Client: My target is superoxide reductase from Desulfurella. Where does the nanobody sit on it?

Target sequence: MSKLADFVKYEADEKKEKHVPVIDAPNTVKKGEFFSVTVTVGKDIPHPNTKEHYIGWIEGFVVPKSGVAKSIGKFVFEPEITDSTATFRIRLEEDATLFAWGYCNIHGLWENSKEIKVG

Starting nanobody: QVQLVESGGGLVQAGGSLRLSCAASESLDNFFVMGWFRQAPGPEREFVATIMLYDGGTYYRNSVKGRFTISRDNAKNTVYLQMNNMKPEDTAVYYCAALGWFSASPKERNVYWGQGTQVTVSS

Backbone model:
Amino acid sequence: MSKLADFVKYEADEKKEKHVPVIDAPNTVKKGEFFSVTVTVGKDIPHPNTKEHYIGWIEGFVVPKSGVAKSIGKFVFEPEITDSTATFRIRLEEDATLFAWGYCNIHGLWENSKEIKVG
Amino acid sequence: QVQLVESGGGLVQAGGSLRLSCAASESLDNFFVMGWFRQAPGPEREFVATIMLYDGGTYYRNSVKGRFTISRDNAKNTVYLQMNNMKPEDTAVYYCAALGWFSASPKERNVYWGQGTQVTVSS
Repeated sequence: MSKLADFVKYEADEKKEKHVPVIDAPNTVKKGEFFSVTVTVGKDIPHPNTKEHYIGWIEGFVVPKSGVAKSIGKFVFEPEITDSTATFRIRLEEDATLFAWGYCNIHGLWENSKEIKVG
Repeated sequence: QVQLVESGGGLVQAGGSLRLSCAASESLDNFFVMGWFRQAPGPEREFVATIMLYDGGTYYRNSVKGRFTISRDNAKNTVYLQMNNMKPEDTAVYYCAALGWFSASPKERNVYWGQGTQVTVSS
């Protein structure tokens, strides 16, 4: 049977299209203060952006240490026109893990995550 | 403990239709996303269609868009793949897969797979 990576990818790209979302956010934030989270697919190695091959969307989720996952938003991109980058302004009351998902219409779903401390 | 059971595969003429079913042993609310993947002879399993169970969004591999439709019936804990205007290149073993909700450990995500159902499209 196939492994976890066959359904959701979250390791280095073997095909050099760089699908794994890159999460740019502070490691530590102040409780209750808004901060920026920027998610990019194709940051180091650009992804194709044509009508036939594109990143369709990026969605973010936050999982608080003591709570349940919540969507922080979703950016749906127009092929050819919109670059696969998304910025969210969020605030946290406790330590949490951010998850970022990207969708490629050829290669499926890709995930990355980052722990954020509330200090 | 989670089981996914595919059904509906078989032989179909080019241009024909089939509907695959994937019955889950639990409520679909327990899953974040479900999808269909396929494997023709060769090493790689390819994405076909997914449905995001939390908001109902559907996404398709480009080569099947407009021909295949993924859907769900929450009352029956079942996800379907309606395959229309089938082509010989659609011949493959089709697998249903489900991914559980997030946990704090992204590397220990619960992924469930069915055993697969053969679909053969004759020209």

Consultant: It covers a face of beta strands, rich in aromatic side chains with charged ones among them, and reaches the adjoining loops and a helix. All structures and binding effects discussed here are predicted by computation, not measured in a laboratory.

Client: What does Y54L do in the binder's CDR2?

Consultant: Y54 hydrogen bonds to target E59 and rests against E59 and F61. The variant ranks far worse than the start, which remains the working design. No reliable pose emerges; leucine may cost both the hydrogen bond and the aromatic contact.

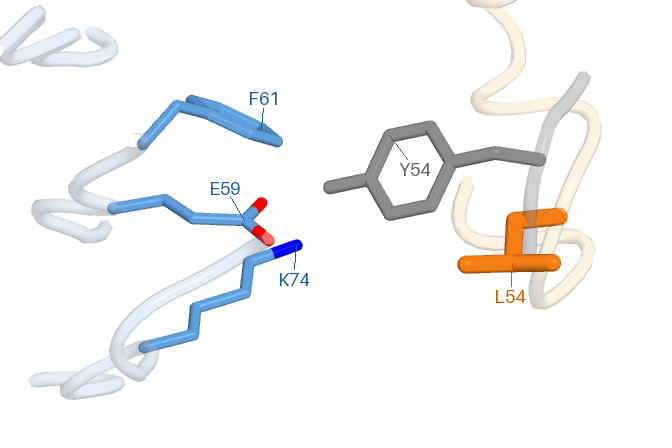
Y54L beside target E59, F61 and K74, with the old side chain gray, the new one orange and target residues blue. The close-ups each come from a single predicted structure, whose polar contacts are dashed; the text follows the consensus of the predictions, so the two can differ.

Client: And Y59L with P106K?

Consultant: In CDR2, Y59 lies against target W57 and Y103 and hydrogen bonds to K74; P106 in CDR3 touches target F99. Predicted binding is greatly reduced, with no dependable placement. Both replacements remove a ring from an aromatic neighbor, so either could be responsible.

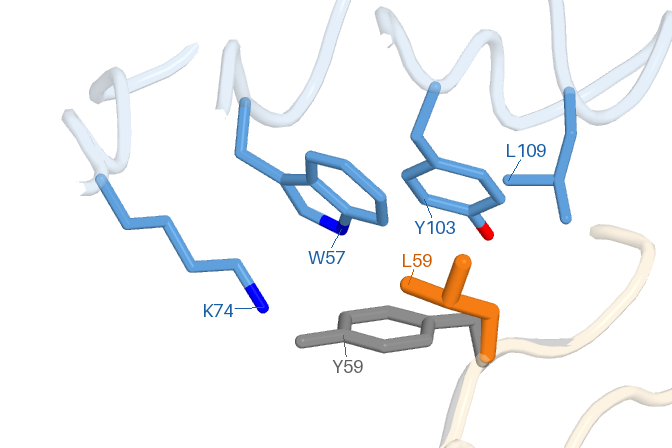
Y59L overlaid on the earlier pose, near target W57, K74 and Y103.

Client: What about F32W with Y59F?

Consultant: F32 in CDR1 contacts target F61 and W101, while Y59 spans target W57, Y103 and K74. The calculation strongly disfavors the pair and leaves its contacts uncertain. Tryptophan may be too bulky, or the missing tyrosine hydroxyl may matter.

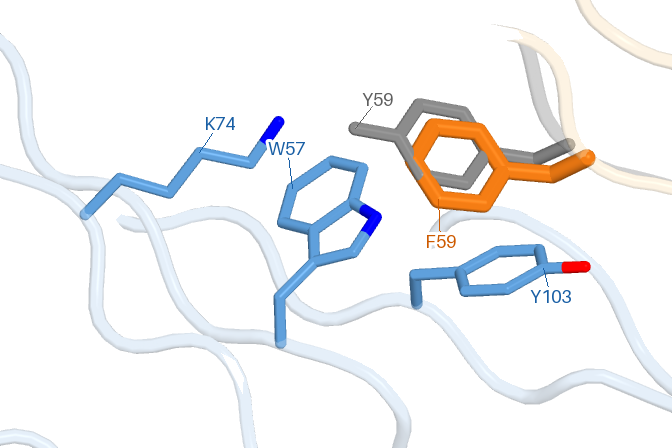
Y59F with target W57, K74 and Y103.

Client: How does T50D with Y59W fare?

Consultant: T50 in CDR2 touches target L109, near the W57 and Y103 patch that Y59 covers. This variant is far inferior by the score and has no settled pose. A charge against leucine could be costly, as could fitting a larger ring where tyrosine sits.

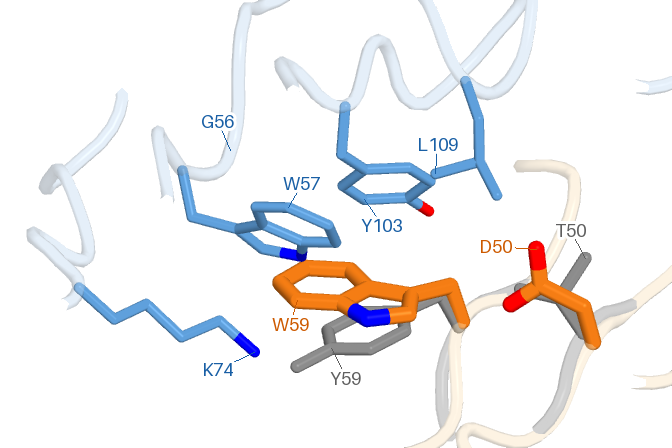
T50D and Y59W overlaid on the earlier pose, near target W57, Y103 and L109.

Client: What happens with Y54K?

Consultant: This removes the tyrosine that meets target E59 and F61. The variant is predicted to bind more weakly. Lysine could in principle pair with E59, but no trustworthy pose supports that. As with leucine, losing the ring is a plausible cost.

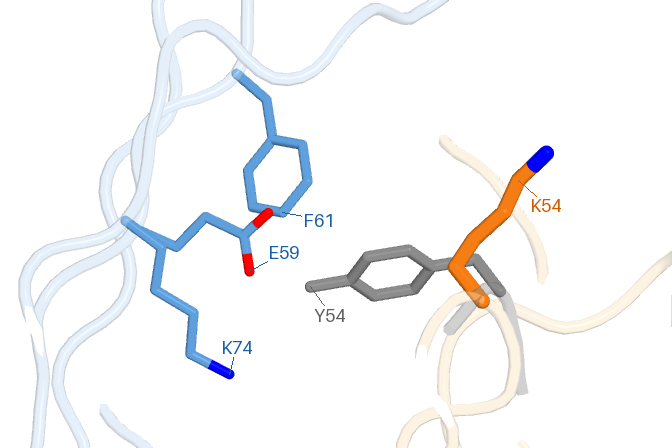
Y54K with target E59, F61 and K74.

Client: And R109L in CDR3?

Consultant: R109 forms a salt bridge with target E111. Predicted binding is sharply reduced. The new contacts are unresolved, but leucine cannot pair with a carboxylate, which suggests that the charge matters here.

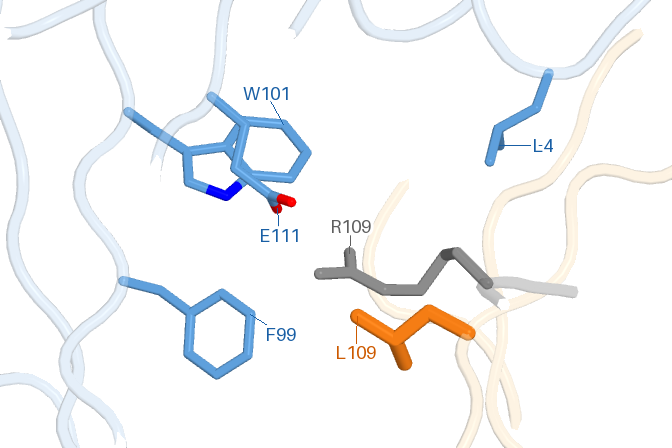
R109L overlaid on the earlier pose, near target F99, W101 and E111.

Client: What does F32G with F102W give?

Consultant: Both phenylalanines touch target F61 and W101, and F102, in CDR3, also reaches V63, A69 and F99. The pair ranks far worse, without a credible pose. Glycine may leave a hole and loosen CDR1, or tryptophan may crowd its neighbors.

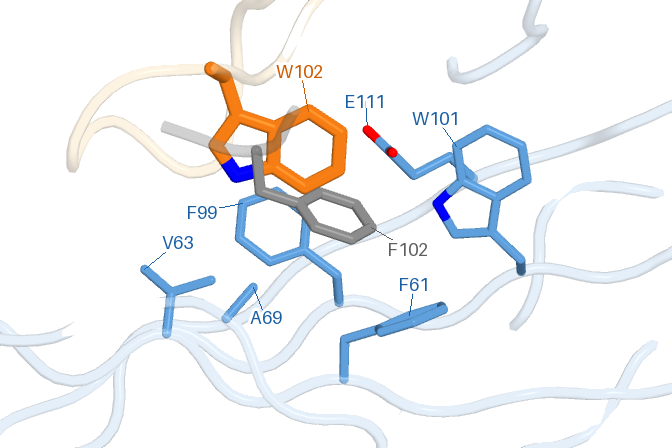
F102W overlaid on the earlier pose, near target F61, V63, A69, F99 and W101.

Client: How about Y59R with F102I?

Consultant: Y59 bonds to target K74, and F102 covers the hydrophobic patch around target F61 and F99. The combination is heavily disfavored by the calculation, and its placement is unclear. Arginine might repel K74, though its effect cannot be separated from that of isoleucine.

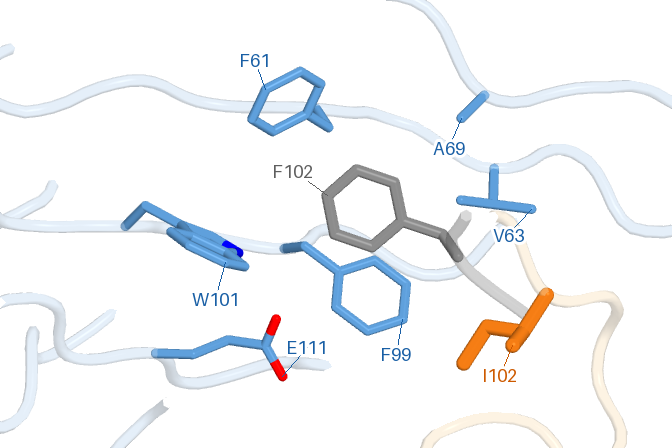
F102I overlaid on the earlier pose, near target F61, F99 and W101.

Client: And K107F with R109Y?

Consultant: K107 in CDR3 has no lasting contact with the target, whereas R109 pairs with target E111. The variant is predicted to bind much more weakly. With no firm pose, the lost salt bridge is only the likelier explanation.

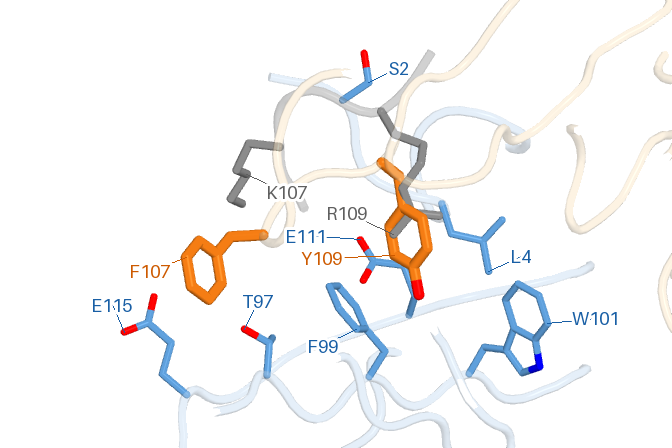
K107F and R109Y with target L4, F99, E111 and E115.

Client: What if R109Y comes with F32I?

Consultant: That changes the partner of target E111 and a ring lying on target F61 and W101. It ranks far worse and cannot be placed reliably. Tyrosine lacks the charge, and branched isoleucine may fit those flat rings poorly.

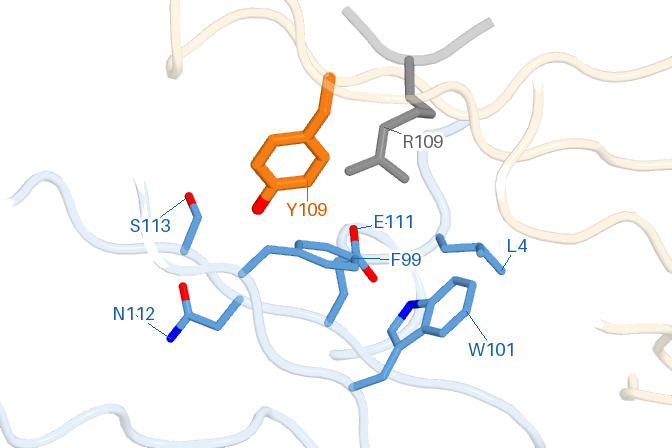
R109Y with target F99, W101, E111 and S113.

Client: What about G35A with R109I?

Consultant: G35 in CDR1 only grazes target F7, and R109 holds the bridge to target E111. Predicted binding is reduced, and the contacts remain undetermined. The missing charge could explain it, while the effect of the added methyl group is unclear.

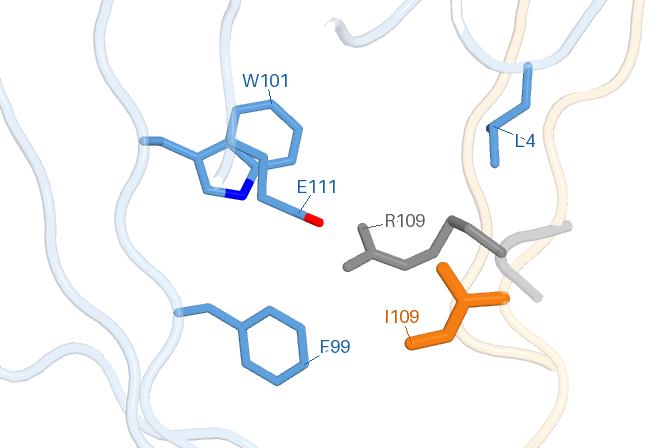
R109I overlaid on the earlier pose, near target L4, F99, W101 and E111.

Client: And the binder's W101Y with R109L?

Consultant: The binder's W101, in CDR3, just brushes target A69; R109 engages target E111. The variant is far inferior by the score, with no convincing pose. R109L alone carries a large penalty, so this says little about the tyrosine.

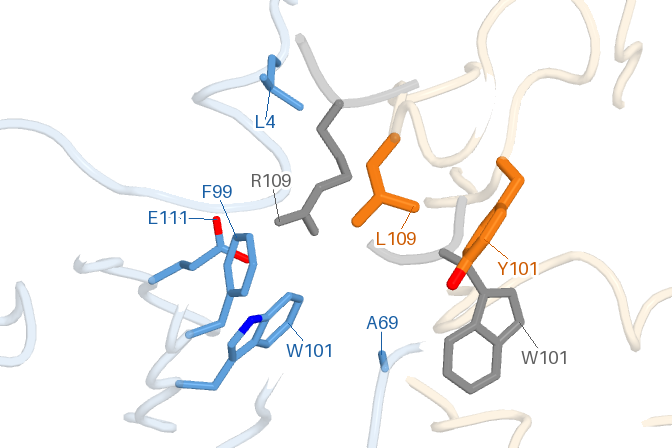
Binder W101Y and R109L overlaid on the earlier pose, near target A69, F99 and E111.

Client: What does R109I do alone?

Consultant: It takes away only the arginine paired with target E111. The variant ranks worse, so the start is still the working design. No clear pose explains why isoleucine costs less than leucine, but both results point to a need for arginine's charge or reach.

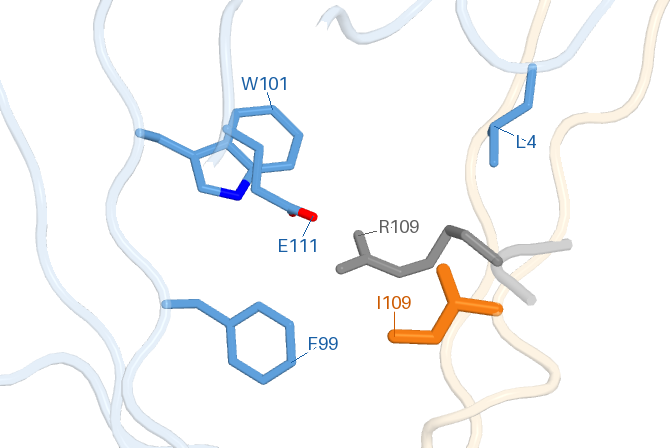
R109I overlaid on the earlier pose, beside target F99, W101 and E111.

Client: How does F102L with K107S fare?

Consultant: F102 contacts target F61, V63, A69, F99 and W101, while K107 has no persistent partner. Predicted binding is improved, and both replacements enter the working design. L102 keeps target F61 and F99, S107 makes no stable contact, and binder M52 in CDR2 now meets target W57. A smaller hydrophobic side chain may let the binder settle better, although neither replacement can be credited alone.

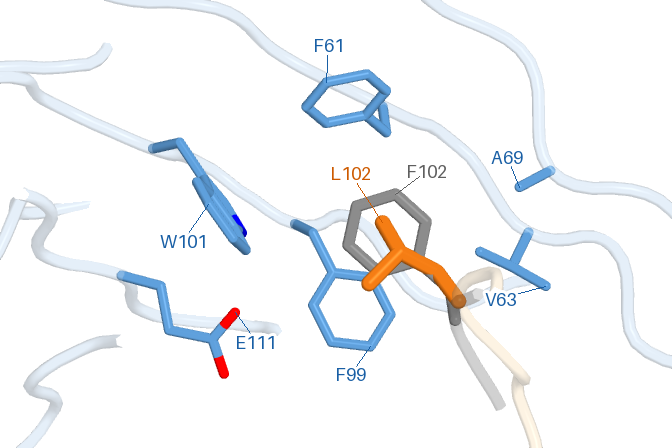
F102L with target F61, V63, A69, F99 and W101.

Client: What about Y59R with A98G?

Consultant: Y59 still meets target W57, Y103 and K74, and A98 in CDR3 scarcely reaches target F7. The variant ranks far worse than the new working design, and neither replacement is kept. Its pose is uncertain. Repulsion from K74 is again possible, and glycine may make CDR3 too flexible.

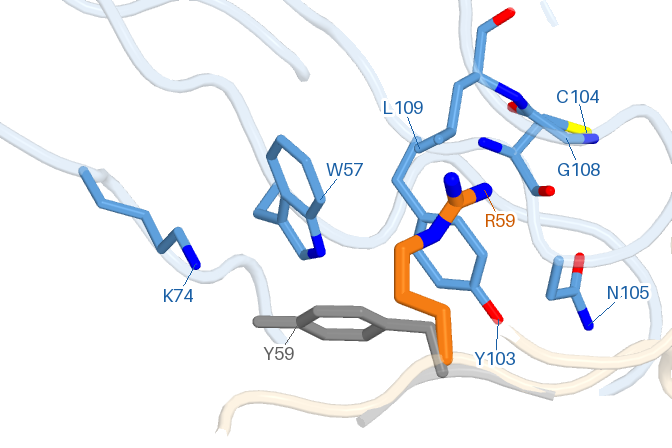
Y59R overlaid on the earlier pose, near target W57, K74 and Y103.

Client: And L99R?

Consultant: L99 in CDR3 lies against target F7 and W101. The variant is predicted to bind more tightly and becomes the working design. R99 stays against target W101 and adds a salt bridge to E111, probably the source of the gain: arginine can lie along a ring while its tip reaches an acid.

The pose also shifts. Binder F47 gains contact with target H107, M52 with target L109, and L102 with target A69. Binder V33 and F37 leave target F7, and M52 leaves target W101.

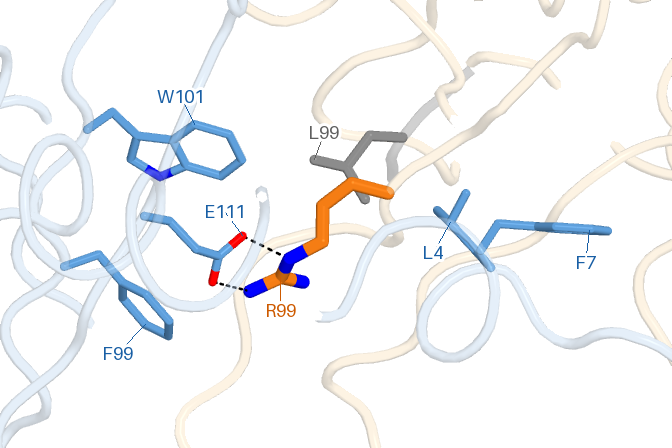
L99R with target F7, F99, W101 and E111.

Client: What does V33F with L102K do?

Consultant: V33 in CDR1 touches target W101, and L102 sits on target F61, A69 and F99. The calculation strongly disfavors the pair, so the working design stands. No reliable pose is available, but phenylalanine may crowd W101, and lysine would bring a charge into a nonpolar patch.

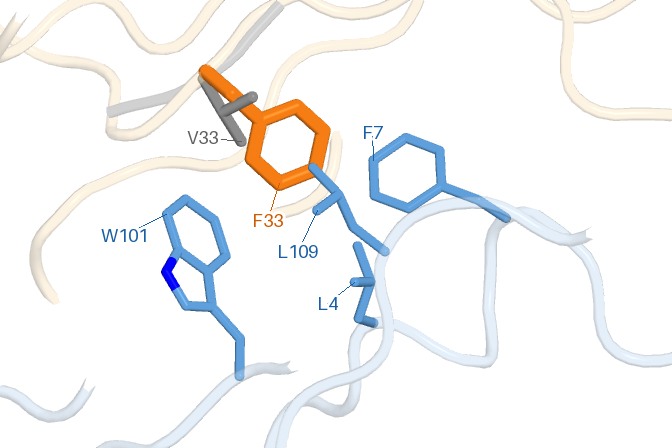
V33F with target L4, F7, W101 and L109.

Client: Which design is best overall?

Consultant: The one carrying L99R, F102L and K107S. It ranks far better than the start, and its modelled interface is moderately confident.

Its sequence is: QVQLVESGGGLVQAGGSLRLSCAASESLDNFFVMGWFRQAPGPEREFVATIMLYDGGTYYRNSVKGRFTISRDNAKNTVYLQMNNMKPEDTAVYYCAARGWLSASPSERNVYWGQGTQVTVSS

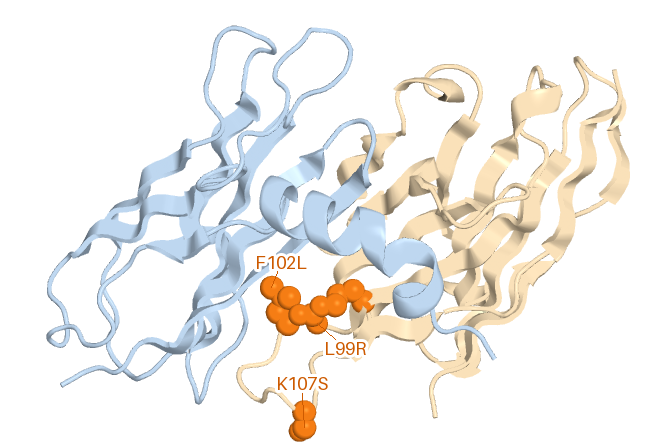
The whole final complex, with the target pale blue, the binder pale orange and the side chains changed by L99R, F102L and K107S as orange spheres.

Client: So what does this target want from a binder?

Consultant: The predictions favor hydrophobic cover for its aromatic face. Binder F32, V33, Y54 and L102 share the patch formed by target F61, F99 and W101. Leucine suffices at binder position 102, at least alongside S107. Binder M52 and Y59 cover target W57, T50 and M52 meet target L109, and Y59 also touches target Y103 and bonds to K74.

The framework contributes too. Binder F47 rests on target Y103, H107 and G108, while binder Y60, R61 and N62 make hydrogen bonds involving backbone atoms with target Y103, I106 and N105, respectively.

Beside the aromatic face, the predictions favor arginine at binder positions 99 and 109. In the best design R99 pairs with target E111, while R109 now pairs with target E115, hydrogen bonds to T97 and leans on F99.

They argue against swapping binder R109 for an aliphatic residue, or Y54 for leucine or lysine. Every variant altering binder F32 or Y59 also ranks far worse, as do those putting a charge at 50 or 102, but each carries a second replacement, so those cautions are less certain.